# Redesigning a Minibinder Against the RNA Polymerase Subunit Rpo11

The target is Rpo11 from Thermoplasmata, a small subunit of the archaeal RNA polymerase. The binder is an 85-residue minibinder.

Target sequence: MEIRKIKSTSNQLELEITGEDETLLNPITRVLLRYDDVEYASIIVDHPTSDKRRLYIRMKKGSSRDPITALEEAIKEARGELEDFREQFQKNKTA

Starting binder sequence: NVRLSKRQVRQIKRLFGDMSSEEGFIARILERLSSGEFEISEEYADRLIQLANTYISKLESLLKLIKEIKANGGDDDADEVFRVN

The structures are models, and each outcome is a predicted change in binding, not a measured one.

The target's site has three parts: its first strand (M1 to S8), the short stretch around T23 to I28, and a long helix from I68 to K93. The binder meets them with three elements. Its helix 1 lies near the target's F85. Its long helix 3 runs from the target's F89 past L82 and I75 to I68, also touching L24. Its C-terminal strand pairs with the target's first strand.

Each mutant below is built on the best design so far. One predicted to bind better replaces that design; otherwise the design stays as it was.

## K70A and D76H

Carrying K70A and D76H, the binder is predicted to attach to the target with equal firmness. K70, on helix 3, packs on the target's I68, hydrogen-bonds to T69 and forms a salt bridge with E72; A70 keeps only the I68 contact. In a nearby loop, D76 is merely close to the target's S8, and H76 makes no lasting contact. A new hydrogen bond from the binder's E22 to the target's T23 may offset some of the loss.

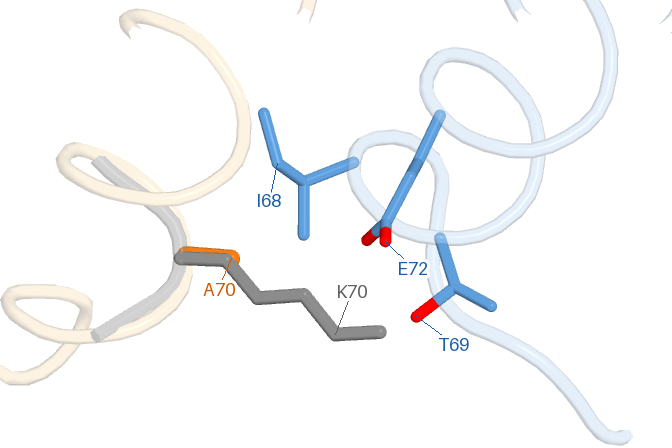
K70A, with the old side chain in gray, the new one in orange and the target's I68, T69 and E72 in blue. Here and below, any dashes link polar atoms that lie close in one sampled model; some don't hold up in repeat predictions, and the text doesn't count them.

## R14K and L59F

Predicted binding after R14K and L59F is on par with that of the best design so far. On helix 1, K14 keeps R14's salt bridge with the target's E81, as expected when one positive charge replaces another. On helix 3, L59 packs among the target's L24, I28, I75, A78 and R79; F59 keeps all of these and reaches L82. Elsewhere the binder's I40, E60 and I66 each lose a contact, which may cancel the gain.

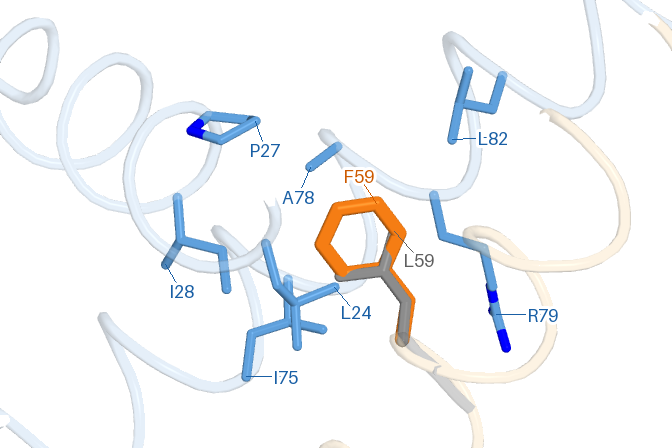
L59F beside the target's L24, P27, I28, I75, A78, R79 and L82.

## R7K and A78V

Should R7K and A78V be adopted, the target is expected to be held equally tightly. Both positions sit at the margin. R7, on helix 1, only approaches the target's Q88, and K7 does not hold even that. A78, in the loop before the strand, lies near K5 and I6, and V78 adds only a slight approach to K7. Such small changes in contact fit an unchanged prediction.

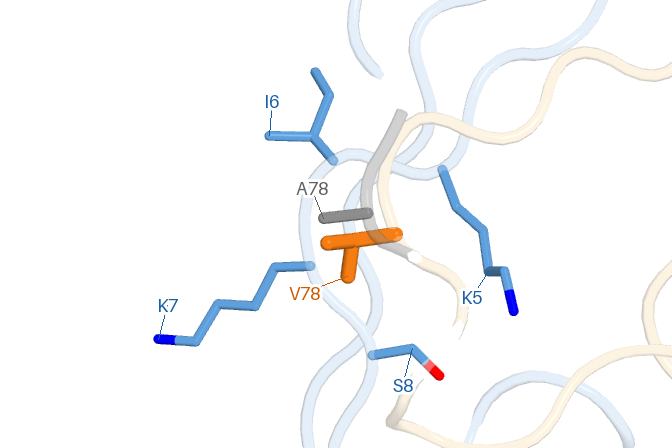
A78V near the target's K5, I6, K7 and S8.

## G17Q and A45L

The G17Q and A45L variant is predicted to be a stronger binder than the best design so far, and it takes that place. G17, in the loop after helix 1, has no side chain to offer; Q17 packs on the target's R30. On helix 3, A45 already packs on F89, and L45 does so with a larger nonpolar side chain, which probably suits that aromatic ring. The binder's Q8 also trades a hydrogen bond with N92 for packing on F89. The two substitutions came together, so the credit cannot be divided.

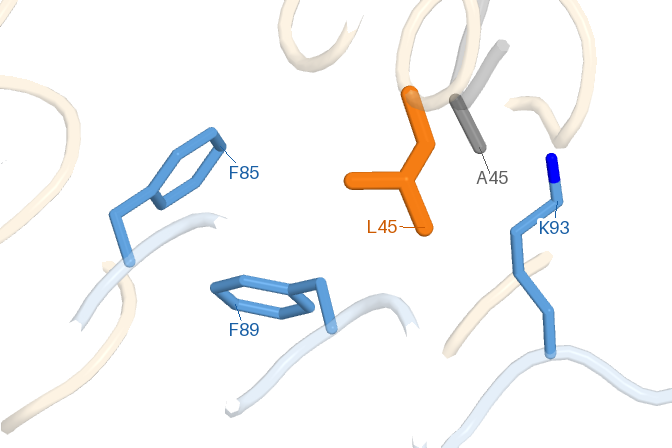
A45L beside the target's F85, F89 and K93.

## Q11E, K58L, K70M and F82D

It is Q11E, K58L, K70M and F82D that are being evaluated, and the resulting binder is predicted to be a far looser binder of the target than the best design so far. E11 loses Q11's packing on the target's F85. L58 still packs on E20 and L24 but gives up the salt bridge K58 makes with E20. M70 keeps I68 and E72 in reach without K70's hydrogen bond or salt bridge. On the strand, D82 loses the backbone hydrogen bonding of F82 with I3. The loss of so many polar links at once may explain the size of the drop, though no single substitution can be blamed.

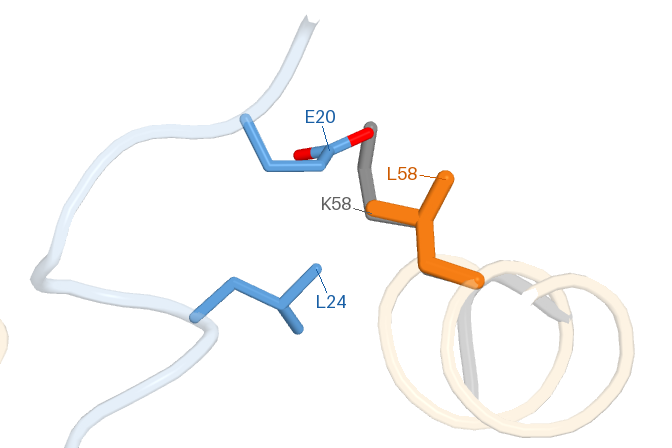
K58L beside the target's E20 and L24.

## Q17W, D46Q, A52I and N53L

Carrying Q17W, D46Q, A52I and N53L, the binder is predicted to attach to the target less firmly. W17 loses the contact of Q17 with the target's R30. On helix 3, Q46 cannot replace D46's salt bridge with K93, and L53 packs on R86 where N53 hydrogen-bonds to it. I52 does add L82 to A52's contact with F85. The extra nonpolar contact seems not to repay the lost polar ones, but the four changes are not separated.

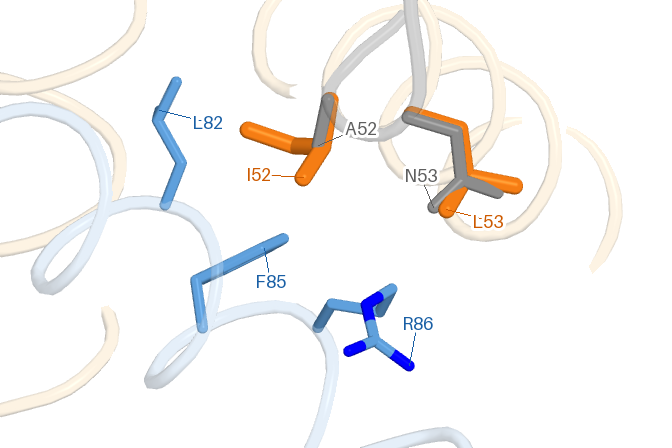
A52I and N53L beside the target's L82, F85 and R86.

## V81F and R83Y

Predicted binding after V81F and R83Y is on par with that of the best design so far. Both residues are on the binder's strand. F81 packs on the target's E2 and R4 just as V81 does. Y83 still packs on E2 but, being uncharged, loses R83's salt bridge with it. That charge pair appears to add little here.

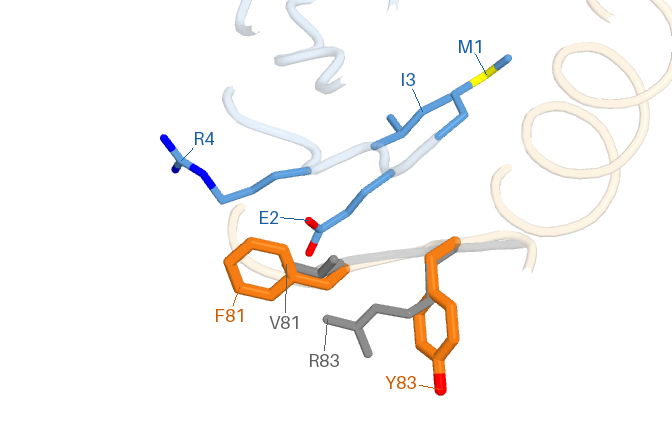
V81F and R83Y beside the target's M1, E2, I3 and R4.

## Q8F, K58M, L62Y and R83Y

Should Q8F, K58M, L62Y and R83Y be adopted, the target is expected to be held more weakly. Some contacts widen: F8 adds the target's F85 to Q8's packing on Q88 and F89, and Y62 spreads from M1 and I75 to E20, L24, L25 and I28, though it leaves I3. Others shrink: M58 keeps L24 but loses K58's salt bridge with E20, and Y83 again lacks the one with E2. Losing the charge pair at E20 may contribute, but the set does not isolate it.

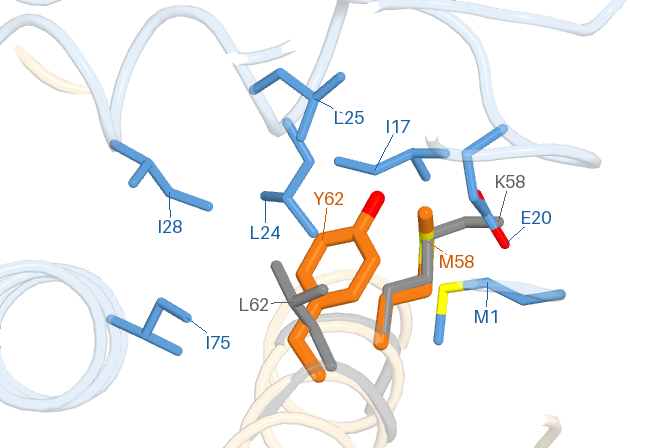
L62Y and K58M beside the target's M1, I17, E20, L24, L25, I28 and I75.

## E42K and L59F

The E42K and L59F variant is predicted to be no different from the best design so far in binding. Position 42, at the start of helix 3, has no lasting target contact with either residue. F59 again keeps L59's neighbors on the target and adds L82, while the binder's E60 loses its packing on R79. As before, the larger ring fits without a predicted gain.

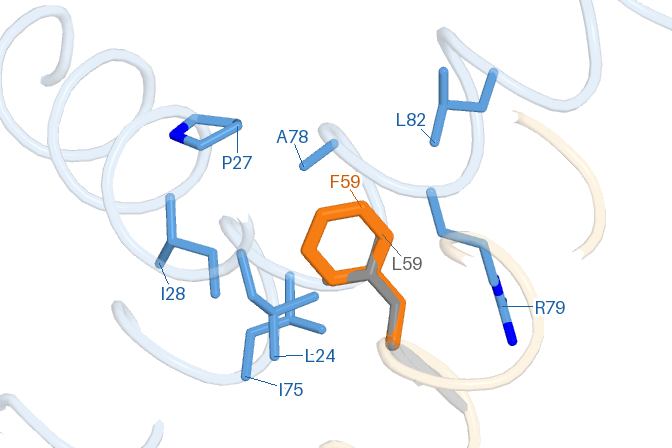
L59F beside the target's L24, P27, I28, I75, A78, R79 and L82.

## V81T and R83F

It is V81T and R83F that are being evaluated, and the resulting binder is predicted to be as tight a binder of the target as the best design so far. T81 is only close to the target's I3 and R4, where V81 packs on E2 and R4. F83 loses R83's packing and salt bridge with E2. The strand's backbone hydrogen bonds with I3 and M1 persist, which may be why these side chains matter so little.

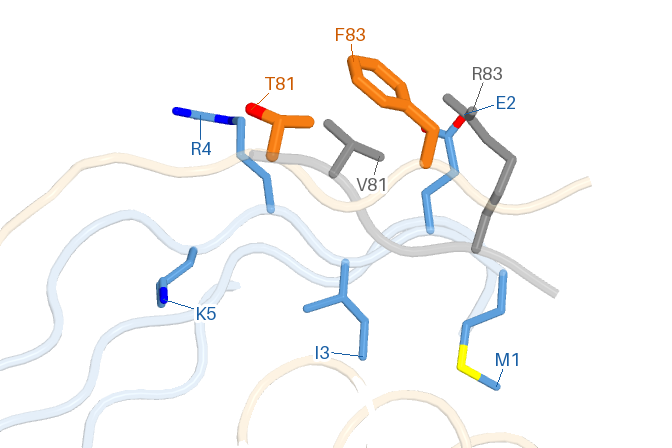
V81T and R83F beside the target's M1, E2, I3, R4 and K5.

## Q11N, I49V, A52G and E60D

Carrying Q11N, I49V, A52G and E60D, the binder is predicted to attach to the target less firmly. N11 loses Q11's packing on the target's F85, and G52, with no side chain, loses A52's. V49 keeps R86 and gains F85, while D60 gains a salt bridge with R79. The binder's L15 also lets go of L82. Lost nonpolar contact around F85 and L82 is a likely cause, though which substitution matters most is unknown.

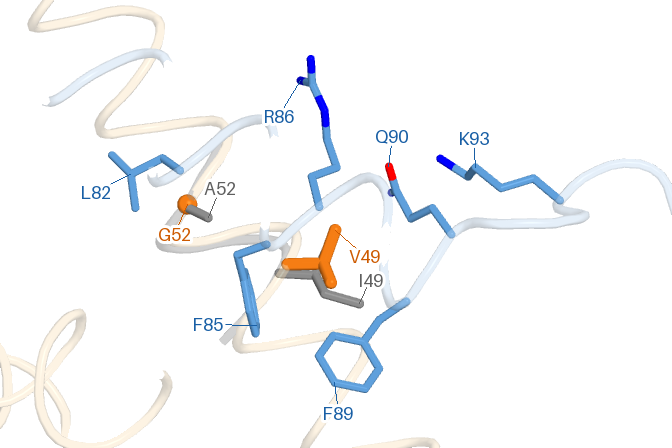
I49V and A52G beside the target's L82, F85, R86, F89, Q90 and K93.

## L4H, I12A, D18E and I56Y

Predicted binding after L4H, I12A, D18E and I56Y is far worse than that of the best design so far. Yet many contacts survive. H4 still packs on the target's F89, A12 on F85 and now F89, and E18 keeps D18's salt bridge with R30. Y56 holds R79 and L82, exchanging E83 for R86. The binder's Q11 and Q17 lose their packing on F85 and R30. The smaller or more polar side chains at 12 and 4 may weaken nonpolar packing, but the contacts do not account for so large a fall.

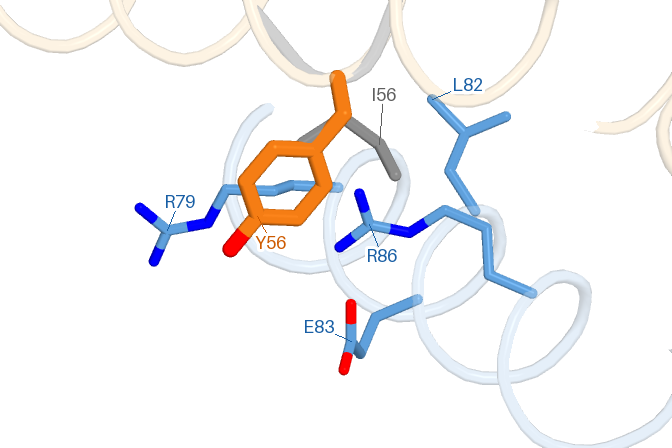
I56Y beside the target's R79, L82, E83 and R86.

## E42D and K70R

Should E42D and K70R be adopted, the target is expected to be held equally tightly. D42 comes near the target's K93 without a firm contact. R70 keeps K70's hydrogen bond to T69 and salt bridge with E72, moving its packing from I68 to T69. With the positive charge retained, little change is unsurprising.

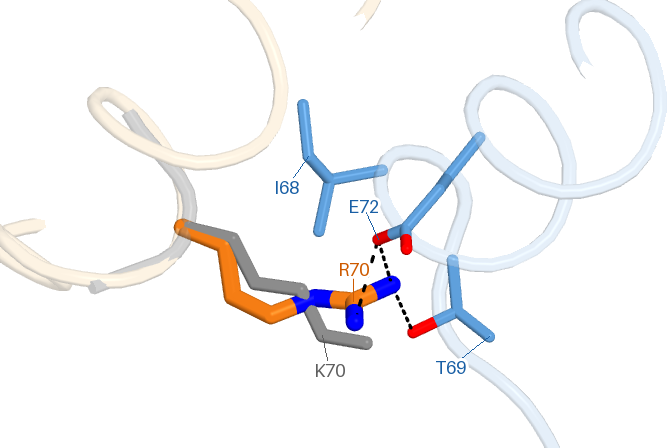
K70R beside the target's I68, T69 and E72.

## M19H, E22K, L59Y and A78N

The M19H, E22K, L59Y and A78N variant is predicted to be a stronger binder than the best design so far, and it replaces it. In the loop after helix 1, H19 keeps M19's packing on the target's T23. E22 sits near D21, a like charge; K22 forms a salt bridge with D21 and packs on T23. Y59 keeps all of L59's contacts, reaches L82 and hydrogen-bonds to the backbone of L24. N78 packs on I6. Turning repulsion into attraction at D21 is a plausible contributor, but the four substitutions share the credit.

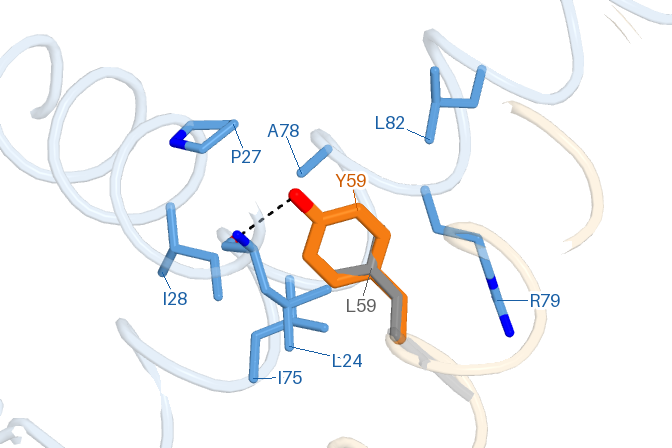
L59Y beside the target's L24, P27, I28, I75, A78, R79 and L82.

## E60D and I66V

It is E60D and I66V that are being evaluated, and the resulting binder is predicted to be as tight a binder of the target as the best design so far. E60 lies near the target's E83, a like charge; D60 instead forms a salt bridge with R79. V66 keeps I66's packing on I68, L71 and E72, as a similar nonpolar side chain might. The binder's A52 loses L82, which may offset the new salt bridge.

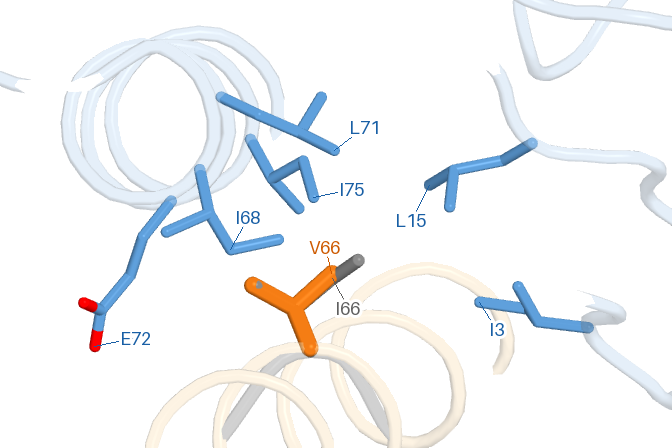
I66V beside the target's I3, L15, I68, L71, E72 and I75.

## Q11R and S21R

Carrying Q11R and S21R, the binder is predicted to attach to the target with equal firmness. R11 exchanges Q11's packing on the target's F85 for a hydrogen bond to Q88. In the loop, S21 touches nothing lasting, while R21 forms a salt bridge with the target's E22. The new polar contacts may simply balance the lost packing.

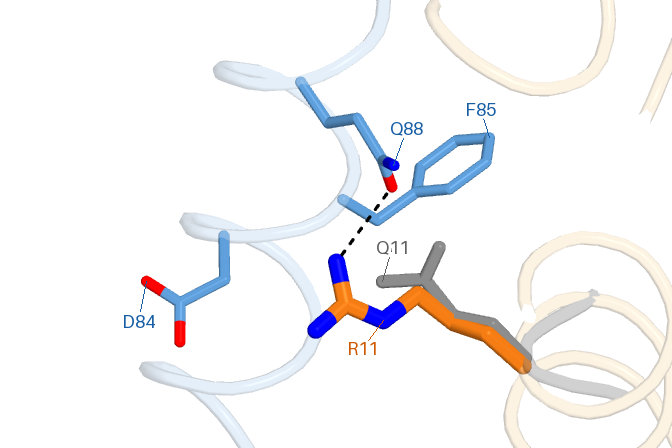
Q11R beside the target's D84, F85 and Q88.

## K22R, K58D, E60N and K70L

Predicted binding after K22R, K58D, E60N and K70L is worse than that of the best design so far. R22 keeps the salt bridge with the target's D21 but not the packing on T23. D58 still packs on E20 and L24, but now sets a negative charge against E20. N60 hydrogen-bonds to R79, and L70 keeps only I68. The repulsion at E20 is a reasonable suspect, not a proven one.

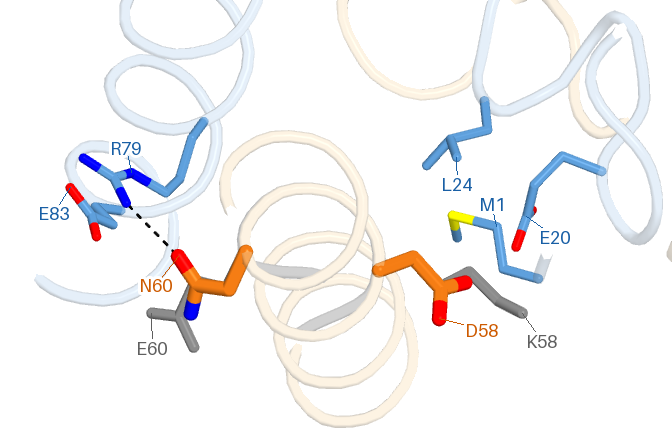
K58D and E60N beside the target's M1, E20, L24, R79 and E83.

## D18L and D79Q

Should D18L and D79Q be adopted, the target is expected to be held equally tightly. D18 hydrogen-bonds to the target's N26, forms a salt bridge with R30 and makes a backbone hydrogen bond to T23; L18 only packs on N26. D79 has a salt bridge with R4 and backbone hydrogen bonding with K5, while Q79 is merely close to both. The contacts do not explain why these losses cost so little.

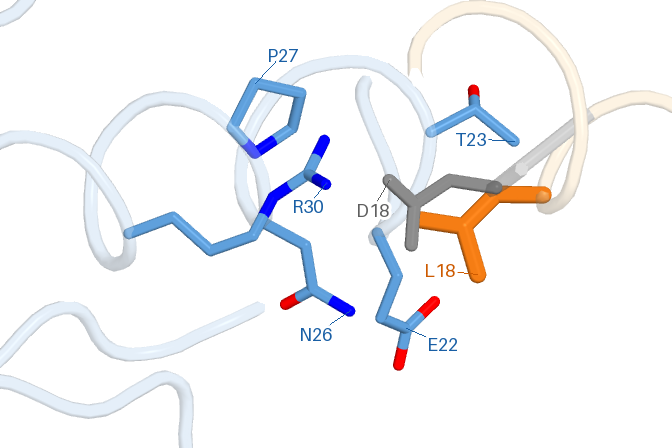
D18L beside the target's E22, T23, N26, P27 and R30.

## K22T and A52Y

The K22T and A52Y variant is predicted to be no different from the best design so far in binding. T22 loses K22's salt bridge with the target's D21 and its packing on T23. Y52 keeps L82 and F85 and adds F89. Around it, the binder's I12 and L15 leave F85 while R7 and Q8 move onto it, so gains and losses may cancel.

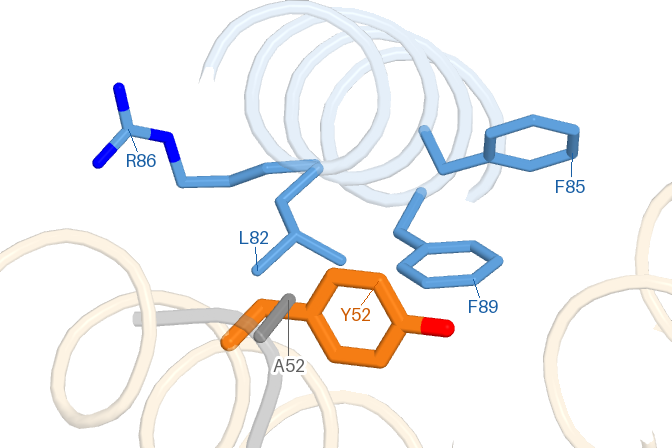
A52Y beside the target's L82, F85, R86 and F89.

## The final design

The overall best is the mutant carrying G17Q, A45L, M19H, E22K, L59Y and A78N. It is predicted to bind better than the starting design, and its modelled interface is a confident one.

Final binder sequence: NVRLSKRQVRQIKRLFQDHSSKEGFIARILERLSSGEFEISEEYLDRLIQLANTYISKYESLLKLIKEIKANGGDDDNDEVFRVN

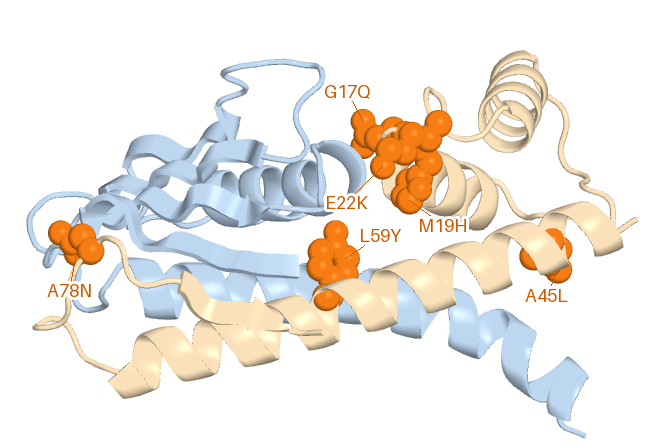
The whole final complex, with the target in pale blue, the binder in pale orange and the side chains that differ from the start as orange spheres.

## What this target wants from a binder

The predictions favor a long helix with a nonpolar face, like helix 3. Position 59 carries much of the contact and takes a large side chain: F is neutral in two pairings, and Y belongs to a winning set. L45, against the target's F89, also belongs to a winning set. At 52, A serves well and Y is tolerated, while G and I appear only in weaker mutants. I12 is best left large, since A12 appears in a far weaker one.

Charge should complement the target. K58 faces E20, and L, M and D there all occur in weaker mutants, though never alone. K22 suits D21, yet T22 is tolerated alongside A52Y, so that salt bridge may not be essential. D46 pairs with K93, and its one replacement, Q, came in a weaker set. Position 70 accepts A or R, while M and L appear only in weaker sets.

On the strand, backbone pairing seems to matter more than the side chains at 81 and 83, which vary freely in two neutral mutants. D at 82 is best avoided, with the caution that it was tried only in company. Above all, the predictions advise against placing negative charge near E20 and D21, or giving up several polar contacts at once for a little more nonpolar packing.